Q: What is the target here, and what is the binder?

A: The target is a toxin of the death-on-curing family, from a type II toxin-antitoxin system in Verrucomicrobiota; the sequence may be one domain of it. The binder is a nanobody, a single antibody domain that meets its target mainly through three loops, CDR1, CDR2 and CDR3. Every structure and every effect on binding described here is computed by a prediction model, not measured in a laboratory.

Q: These are the two starting sequences, numbered sequentially along each chain rather than by an antibody scheme.
Target: MKPTPDDCVHLTIEIVLEIHSEALKNFGGSPAIRDEGLLASAVFAPQSTFGGKSPFTDIIEVAAAYLFYLCGNHPFVDGNKRTAMAAAIVFLRLNGIETKPDSANWEKLVLDVAAGRIDRATTTARLRKLVRIG
Starting binder: QVQLQESGGGLVEAGGSLRLSCLGSGLVSSLLTMGWFRQAPGKEREFVASINLVFGGTNYADSVKGRFTISRDNAKNTVYLQMSSLKPEDTAVYYCAGRNLRRQIVWGQGTQVTVSS

A model of the two together, with the target as the first chain:
Amino acid sequence: MKPTPDDCVHLTIEIVLEIHSEALKNFGGSPAIRDEGLLASAVFAPQSTFGGKSPFTDIIEVAAAYLFYLCGNHPFVDGNKRTAMAAAIVFLRLNGIETKPDSANWEKLVLDVAAGRIDRATTTARLRKLVRIG
Amino acid sequence: QVQLQESGGGLVEAGGSLRLSCLGSGLVSSLLTMGWFRQAPGKEREFVASINLVFGGTNYADSVKGRFTISRDNAKNTVYLQMSSLKPEDTAVYYCAGRNLRRQIVWGQGTQVTVSS
Repeated sequence: MKPTPDDCVHLTIEIVLEIHSEALKNFGGSPAIRDEGLLASAVFAPQSTFGGKSPFTDIIEVAAAYLFYLCGNHPFVDGNKRTAMAAAIVFLRLNGIETKPDSANWEKLVLDVAAGRIDRATTTARLRKLVRIG
Repeated sequence: QVQLQESGGGLVEAGGSLRLSCLGSGLVSSLLTMGWFRQAPGKEREFVASINLVFGGTNYADSVKGRFTISRDNAKNTVYLQMSSLKPEDTAVYYCAGRNLRRQIVWGQGTQVTVSS
């Protein structure tokens, strides 16, 4: 039974920092945070509520919000794209959704988000194609 | 709780090959990294290889680079260590390990690899 946006397990800043540390071990770069406020904003936005209720339809949309805002806010000196991708994957896994193997389609999605070529709704639609059913 | 179960150990001639498997069960979704360590008699446990379960990146100890390959089965919660060109100094108990989001390490029970001259 998959959670809803109102009862899912969310990422914390500490978890995102662990994901960032792992990304740098694999790809290199500076561990420095460029903007702590933008980091907090990107992690908080997927958890926000309106009238006590999540504005998101399902947890895939929440995952897309993590990807979109971490990419867009660019809170780290290095590793923003990889951290944003991994944050979405980790969030989905913690909530019972497996993703398809790391592939060219993951890379295209992350690059398009980072370049500002697609909005959050389109990000969500493409992310739905990257999750495993079952 | 995550549980890790190794298999594939045994006796092999120098120059031979062996494949170790590590099957994860339980809360495996909490793992970021899986890997292998080994402990030879009278020595400390040492790192062998790791694979990042999100990024796919691998790391190897210098002593095994070019001879050992770590991989995973995307459809299963299983990580493999393909060992080739085995040497007597590779003789050890090999342990599967997983690192979770809270930097905690989960260990398997170990599997003996013995490389004869």
Which part of the target does the binder face?

A: Mostly helices. The target's I15, A86, I89, V90 and L94 offer a greasy surface, with M85 and A23 close by. Charges surround it: E18 and E22 are acidic, while K25, R82 and R93 are basic. N26 sits beside K25 in a loop. In the starting model, the binder's CDR2 lies over A86 and E22, and its CDR3 reaches I15, E18, V90 and L94.

Q: Take the starting design as the incumbent. One mutant carries V to H at position 54 and G to P at position 57, both in CDR2, plus R to L at position 103 in CDR3. V54 packs against the target's A86, G57 only grazes N26, and R103 forms a salt bridge with E18. What do these substitutions do to predicted affinity for the target?

A: They are predicted to reduce it, so the incumbent stays. The model settles on no reliable placement for the new side chains, so there are no new contacts to read. Leucine cannot pair with the acidic E18, which may contribute, but three substitutions arrive together and none can be blamed alone.

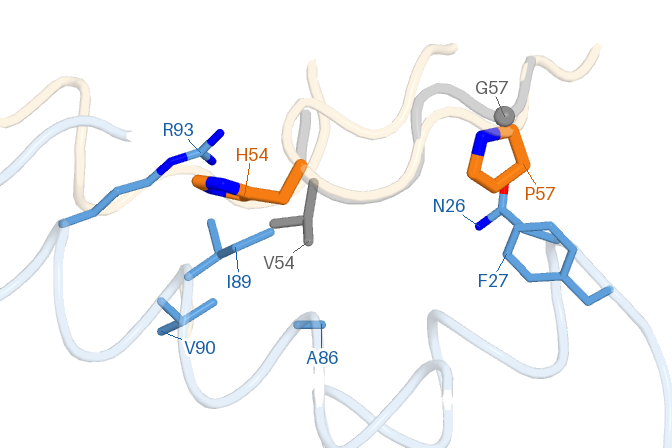
V to H at position 54 and G to P at position 57, laid onto the starting design's pose near the target's N26, F27, A86, I89, V90 and R93, with old side chains gray, new ones orange and target residues blue. In every panel, a dashed line is a polar contact in that particular model; only those that persist from model to model count as bonds in the text.

Q: Next, T to S at position 58 in CDR2, where the threonine has no lasting contact with the target. Is this expected to be bad news for binding?

A: Neither bad nor good: predicted binding is about the same, and the incumbent is kept. The serine's position is uncertain too. A small polar residue replaces another where little touches the target, so a small effect is unsurprising.

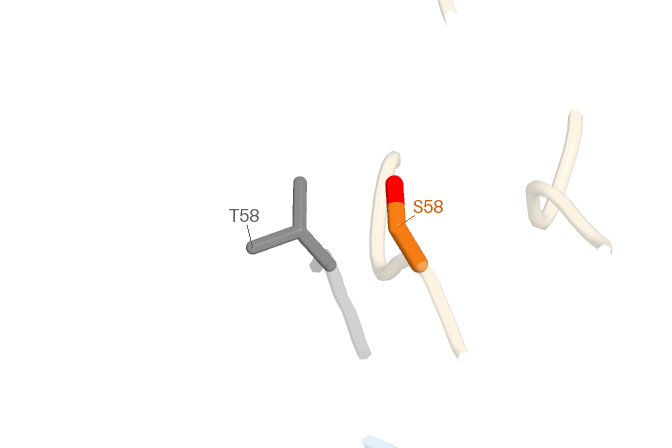
T to S at position 58, with no target residue close enough to be drawn.

Q: Now R to G at position 103 by itself. That arginine packs on the target's E18 and forms a salt bridge with it. Is the mutant predicted to leave the target bound more firmly than the incumbent does?

A: No, less firmly, according to the prediction, and the incumbent remains. The loop's new arrangement is not modelled with confidence. Glycine has no side chain to offer E18, so the loss of a charge pair is the likely reason.

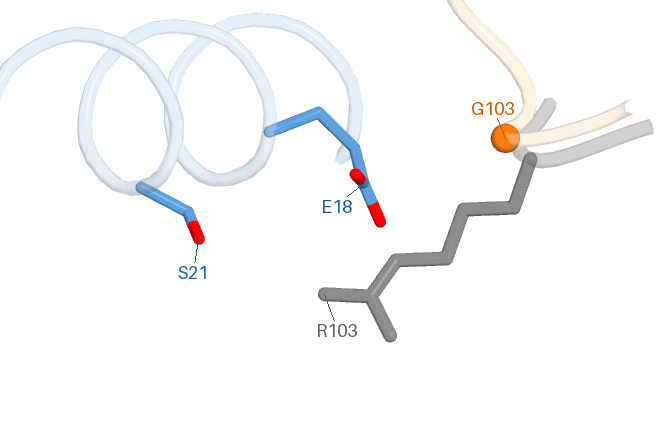
R to G at position 103, near the target's E18 and S21.

Q: Is the binder predicted to do better with Y at position 103 instead, replacing the same arginine and its salt bridge to E18?

A: No, the model expects worse binding, and the arginine stays. Where the tyrosine would sit is unclear. It is large and can form hydrogen bonds, but it lacks the positive charge, which again seems to be what E18 favors.

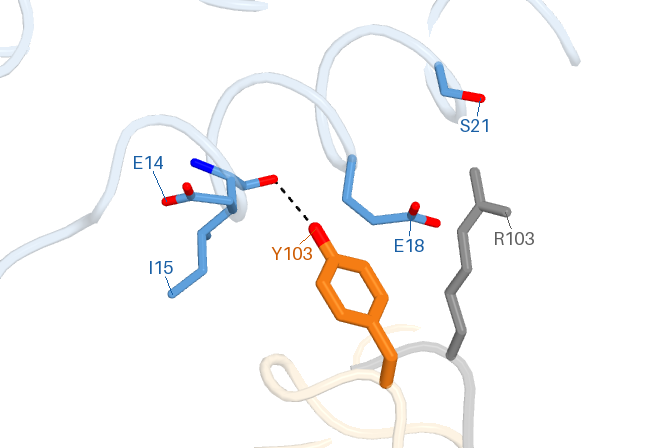
R to Y at position 103, near the target's E14, I15, E18 and S21.

Q: True or false: relative to the incumbent, V to A at position 54 is predicted to favor binding? The valine packs on the target's A86.

A: False; it is predicted to disfavor binding, so V54 is retained. The alanine's contacts can't be read with confidence. It is the smaller side chain, so it probably covers less of the greasy surface around A86.

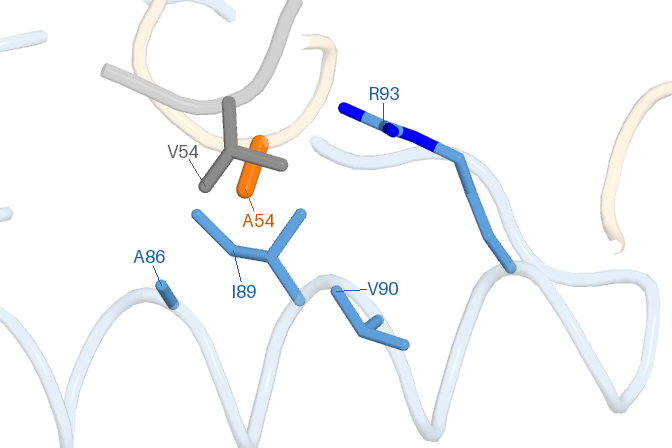
V to A at position 54, near the target's A86, I89, V90 and R93.

Q: What does a larger change do to predicted affinity: V to W at position 54, T to Y at position 58 and R to G at position 103? The old V54 lies on A86, T58 has no steady partner, and R103 pairs with E18.

A: The prediction is reduced affinity, and the incumbent is unchanged. None of the three new residues has a dependable modelled position. R to G at position 103 is also predicted to weaken binding when made alone, so it may account for some of the loss; what the tryptophan or the tyrosine does remains unknown.

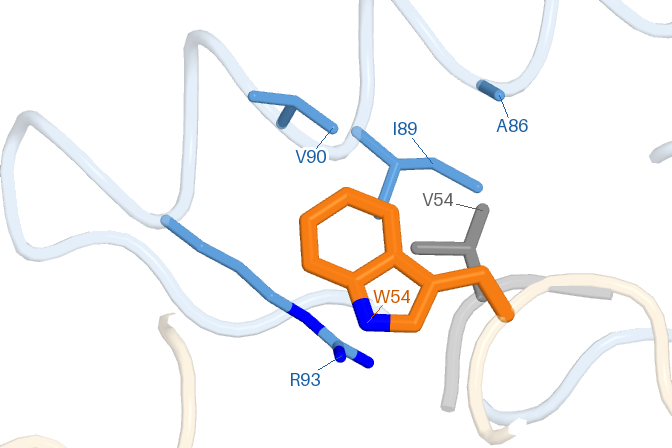
V to W at position 54, near the target's A86, I89, V90 and R93.

Q: Is V to I at position 54 expected to be bad news for binding, given that the valine touches only A86?

A: No, it's good news: binding is predicted to improve, and the mutant becomes the incumbent. I54 packs on both A86 and V90 of the target, and the neighboring N52 of the binder now also packs on N26. The extra carbon probably lets this side chain cover more of the greasy surface.

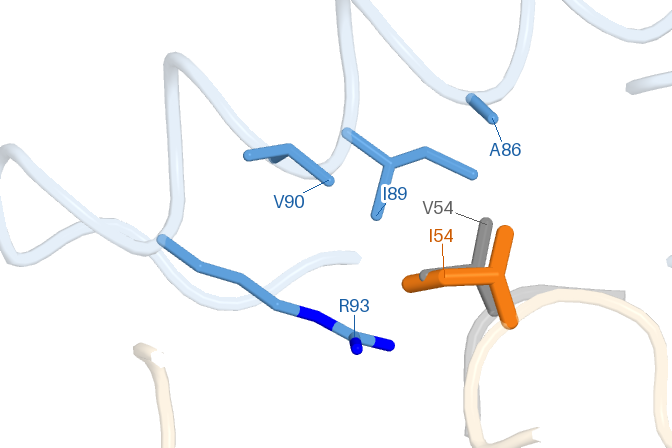
V to I at position 54, near the target's A86, I89, V90 and R93.

Q: Starting from the incumbent with I54, consider L to M at position 32 in CDR1, I to M at position 54 and F to L at position 55. L32 lightly touches the target's E18, E22 and V90; I54 covers A86 and V90; F55 packs on a wide group, E22, A23, N26, F27, R82, M85 and A86. Is the target predicted to be bound more firmly?

A: No, far less firmly, by the model's estimate, so all three original residues stay. The mutant's contacts are too uncertain to interpret. Leucine is smaller than phenylalanine and not aromatic, so it may fill that wide contact poorly, though the three effects cannot be separated.

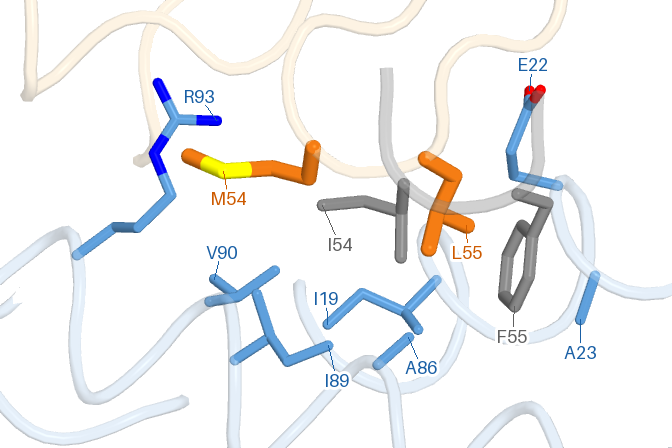
F to L at position 55 and I to M at position 54, near the target's I19, E22, A23, A86, I89, V90 and R93.

Q: Does predicted binding improve with N to Q at position 52? The asparagine hydrogen-bonds to the target's E22 and packs on N26.

A: Yes, by a large margin in the model, and this mutant is the new incumbent. Q52 hydrogen-bonds to both the side chain and the backbone of E22. Some contacts disappear: I54 no longer packs on V90, nor F55 on N26 and F27. Glutamine carries the same amide on a longer arm, which may explain the additional bond to E22.

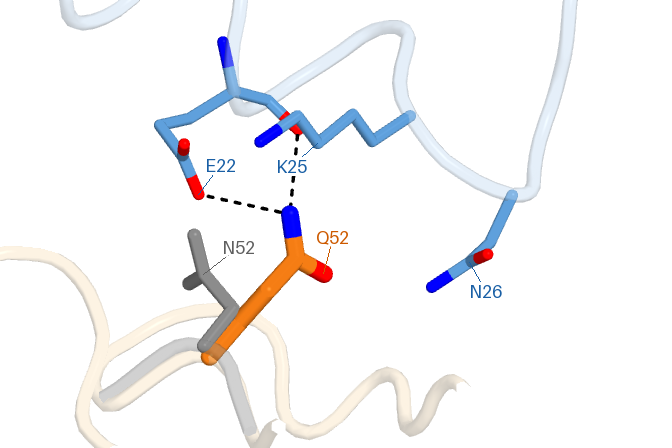
N to Q at position 52, near the target's E22, K25 and N26.

Q: True or false: on the incumbent with Q52, the set T to S at position 33, F to R at position 55 and N to F at position 59 is predicted to favor binding? T33, in CDR1, hydrogen-bonds to E22; F55 packs on E22, A23, R82 and A86; N59 hydrogen-bonds to N26.

A: False; it is predicted to disfavor binding strongly, and the incumbent holds. No trustworthy new contacts emerge. An arginine at position 55 swaps a greasy ring for a positive charge near the target's own R82, a plausible problem, but the other two substitutions may matter as well.

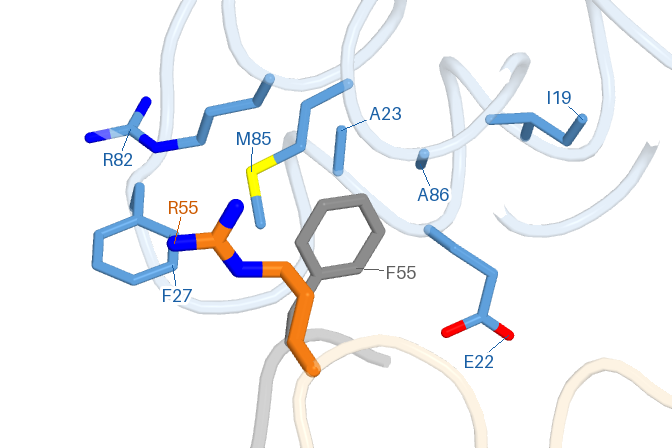
F to R at position 55, near the target's I19, E22, A23, F27, R82, M85 and A86.

Q: What does T to Y at position 33 do to predicted affinity on its own, where the threonine hydrogen-bonds to E22?

A: It is expected to reduce affinity by a wide margin, so T33 stays. The tyrosine's placement is unresolved. It keeps a hydroxyl group but is much bulkier, and crowding is the likely trouble.

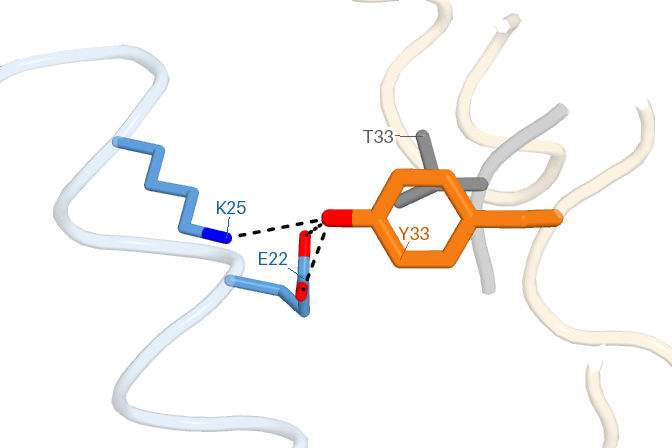
T to Y at position 33, near the target's E22 and K25.

Q: Is the combination of S to M at position 29 in CDR1, T to R at position 58 and L to K at position 101 in CDR3 expected to be bad news for binding? S29 packs on the target's R93, T58 brushes N26, and L101 rests on I15, V90 and L94.

A: Yes, very bad news in the prediction, and the incumbent is kept. The new contacts cannot be made out. Lysine would bring a charge to the greasy surface that L101 covers, which is a reasonable suspicion, not an isolated cause.

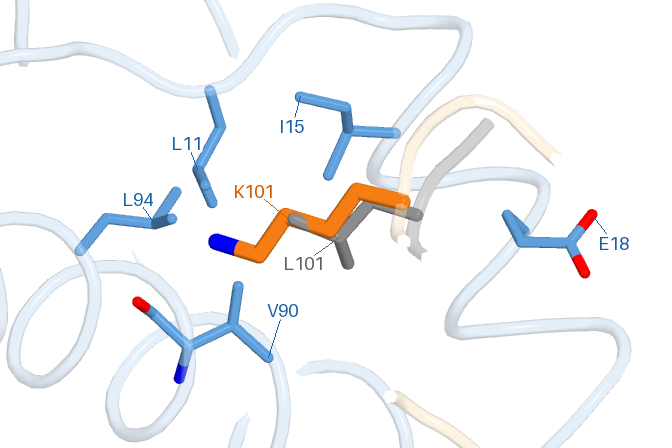
L to K at position 101, laid onto the earlier design's pose near the target's L11, I15, E18, V90 and L94.

Q: Is R to W at position 99 in CDR3 predicted to leave the target bound more firmly? The arginine makes salt bridges with both E18 and E22.

A: No, far less firmly, as modelled, so R99 remains. The tryptophan has no clear resting place. It is uncharged and cannot replace an arginine that pairs with two acids, which probably explains much of the loss.

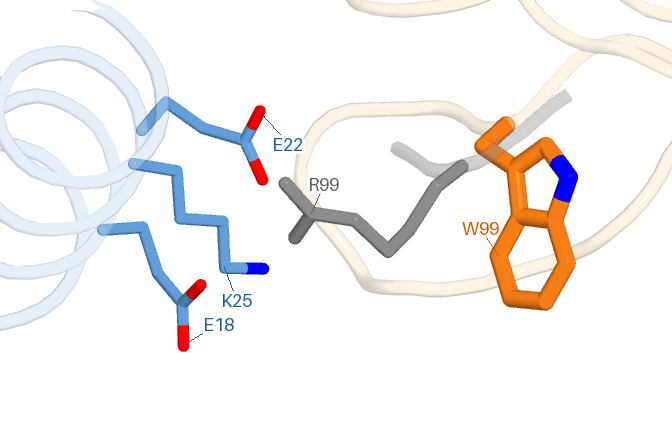
R to W at position 99, near the target's E18, E22 and K25.

Q: Does predicted binding get better with S to A at position 29, T to Y at position 58 and L to F at position 101? The old residues are the same three as in the set before last: S29 on R93, T58 grazing N26, and L101 on I15, V90 and L94.

A: No, worse, the model suggests, and the incumbent stands. A29 still packs on R93 and Y58 still only brushes N26, while F101 keeps I15 and L94 but loses V90. That lost contact fits the result, though with three changes at once the cause stays open.

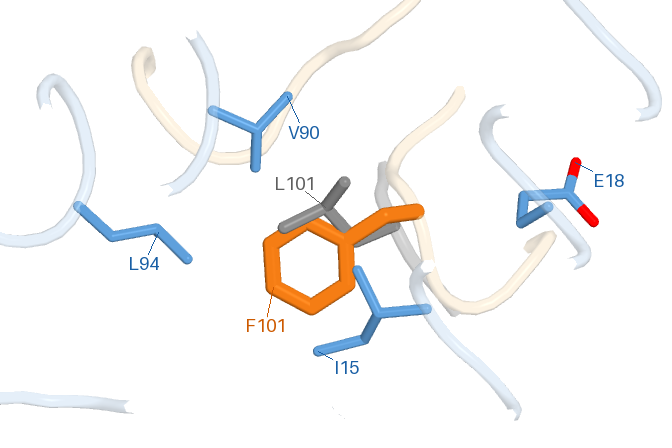
L to F at position 101, near the target's I15, E18, V90 and L94.

Q: True or false: three CDR2 substitutions, L to E at position 53, G to Q at position 57 and N to L at position 59, are predicted to favor binding? L53 lightly touches R93, G57 grazes N26, and N59 hydrogen-bonds to N26.

A: False; binding is predicted to be far worse, and the incumbent does not change. E53 still makes only light contact with R93, and Q57 now packs on N26, but L59 has no lasting contact. Leucine's side chain cannot hydrogen-bond, so losing that link to N26 may hurt; the shares of the three are unknown.

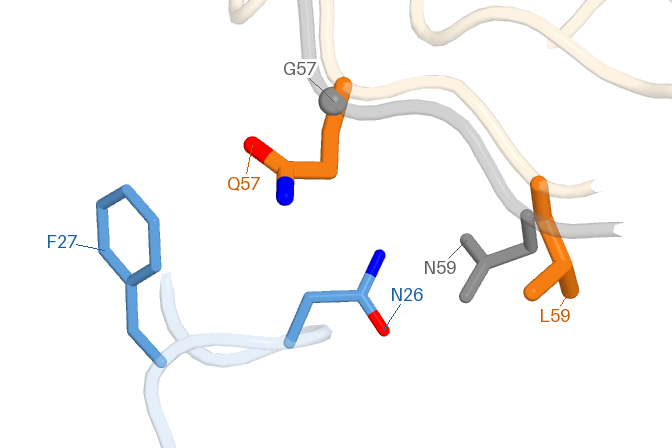
G to Q at position 57 and N to L at position 59, near the target's N26 and F27.

Q: Back to position 33: what does T to H do to predicted affinity, given the threonine's hydrogen bond to E22?

A: It lowers it greatly, by prediction, and T33 is retained. Yet H33 still hydrogen-bonds to E22, and I54 even regains its packing on V90. The contacts therefore don't explain the drop. Histidine, like tyrosine, is larger than threonine, so crowding is a possible reason.

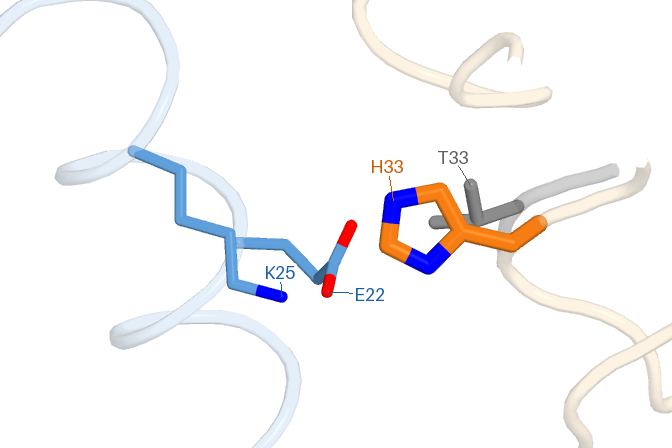
T to H at position 33, near the target's E22 and K25.

Q: Is the set S to E at position 29, R to Y at position 102 and Q to R at position 104 expected to be bad news for binding? S29 packs on R93, while R102 and Q104, both in CDR3, have no steady contact.

A: No, it's good news: predicted binding improves, and this mutant becomes the incumbent. E29 packs on R93 and L94, Y102 packs on I15, and F55 gains contact with M85. R104 still touches nothing steadily. An acidic residue beside the basic R93 is a sensible match, but the gain belongs to the set, not to any one member.

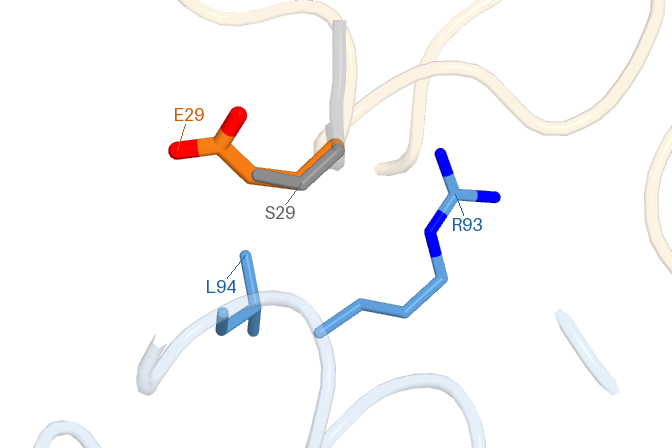
S to E at position 29, near the target's R93 and L94.

Q: Which design finishes as the overall best?

A: This last incumbent, whose predicted binding is far stronger than the starting design's. It differs by E29, Q52, I54, Y102 and R104.
Final binder: QVQLQESGGGLVEAGGSLRLSCLGSGLVESLLTMGWFRQAPGKEREFVASIQLIFGGTNYADSVKGRFTISRDNAKNTVYLQMSSLKPEDTAVYYCAGRNLYRRIVWGQGTQVTVSS

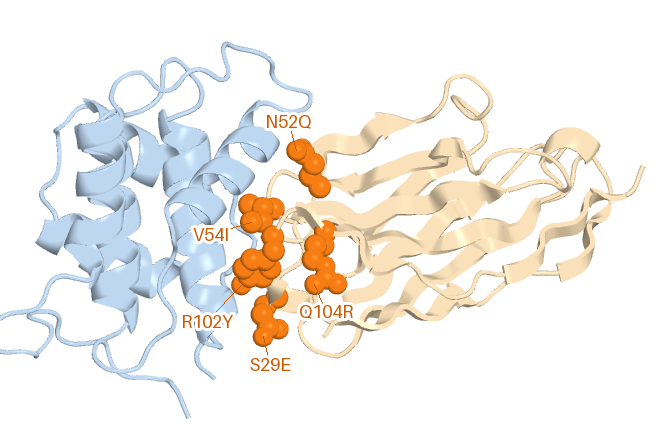
The whole final complex, with the target in pale blue, the binder in pale orange and the side chains that differ from the start shown as orange spheres.

Q: So what does this target want from a binder?

A: The predictions favor positive charge facing the target's E18 and E22. Arginine at position 103 looks worth keeping, since glycine and tyrosine each lose on their own; arginine at position 99 also looks important, though only tryptophan is tried there. E22 also favors a hydrogen-bonding partner at position 52, where glutamine does better than asparagine in the model. At position 33 a small threonine is favored: tyrosine and histidine both lose badly, even though histidine keeps the hydrogen bond.

Over the greasy surface, position 54 favors isoleucine over valine, and valine over alanine. Histidine, tryptophan and methionine appear there only in losing combinations, so their own effects are unknown. The same doubt covers replacements for F55, L101 and N59, but the safer choice is to keep an aromatic ring at 55, a leucine at 101 and an asparagine able to bond with N26 at 59.

Glutamate at position 29 and tyrosine at 102 are promising near R93 and I15, but they are tested only together, along with R104. Position 58 offers little: serine is neutral, and the larger residues appear only in losing sets. Above all, the predictions advise against giving up the charge pairs with E18 and E22, crowding position 33, or trimming the side chain at 54.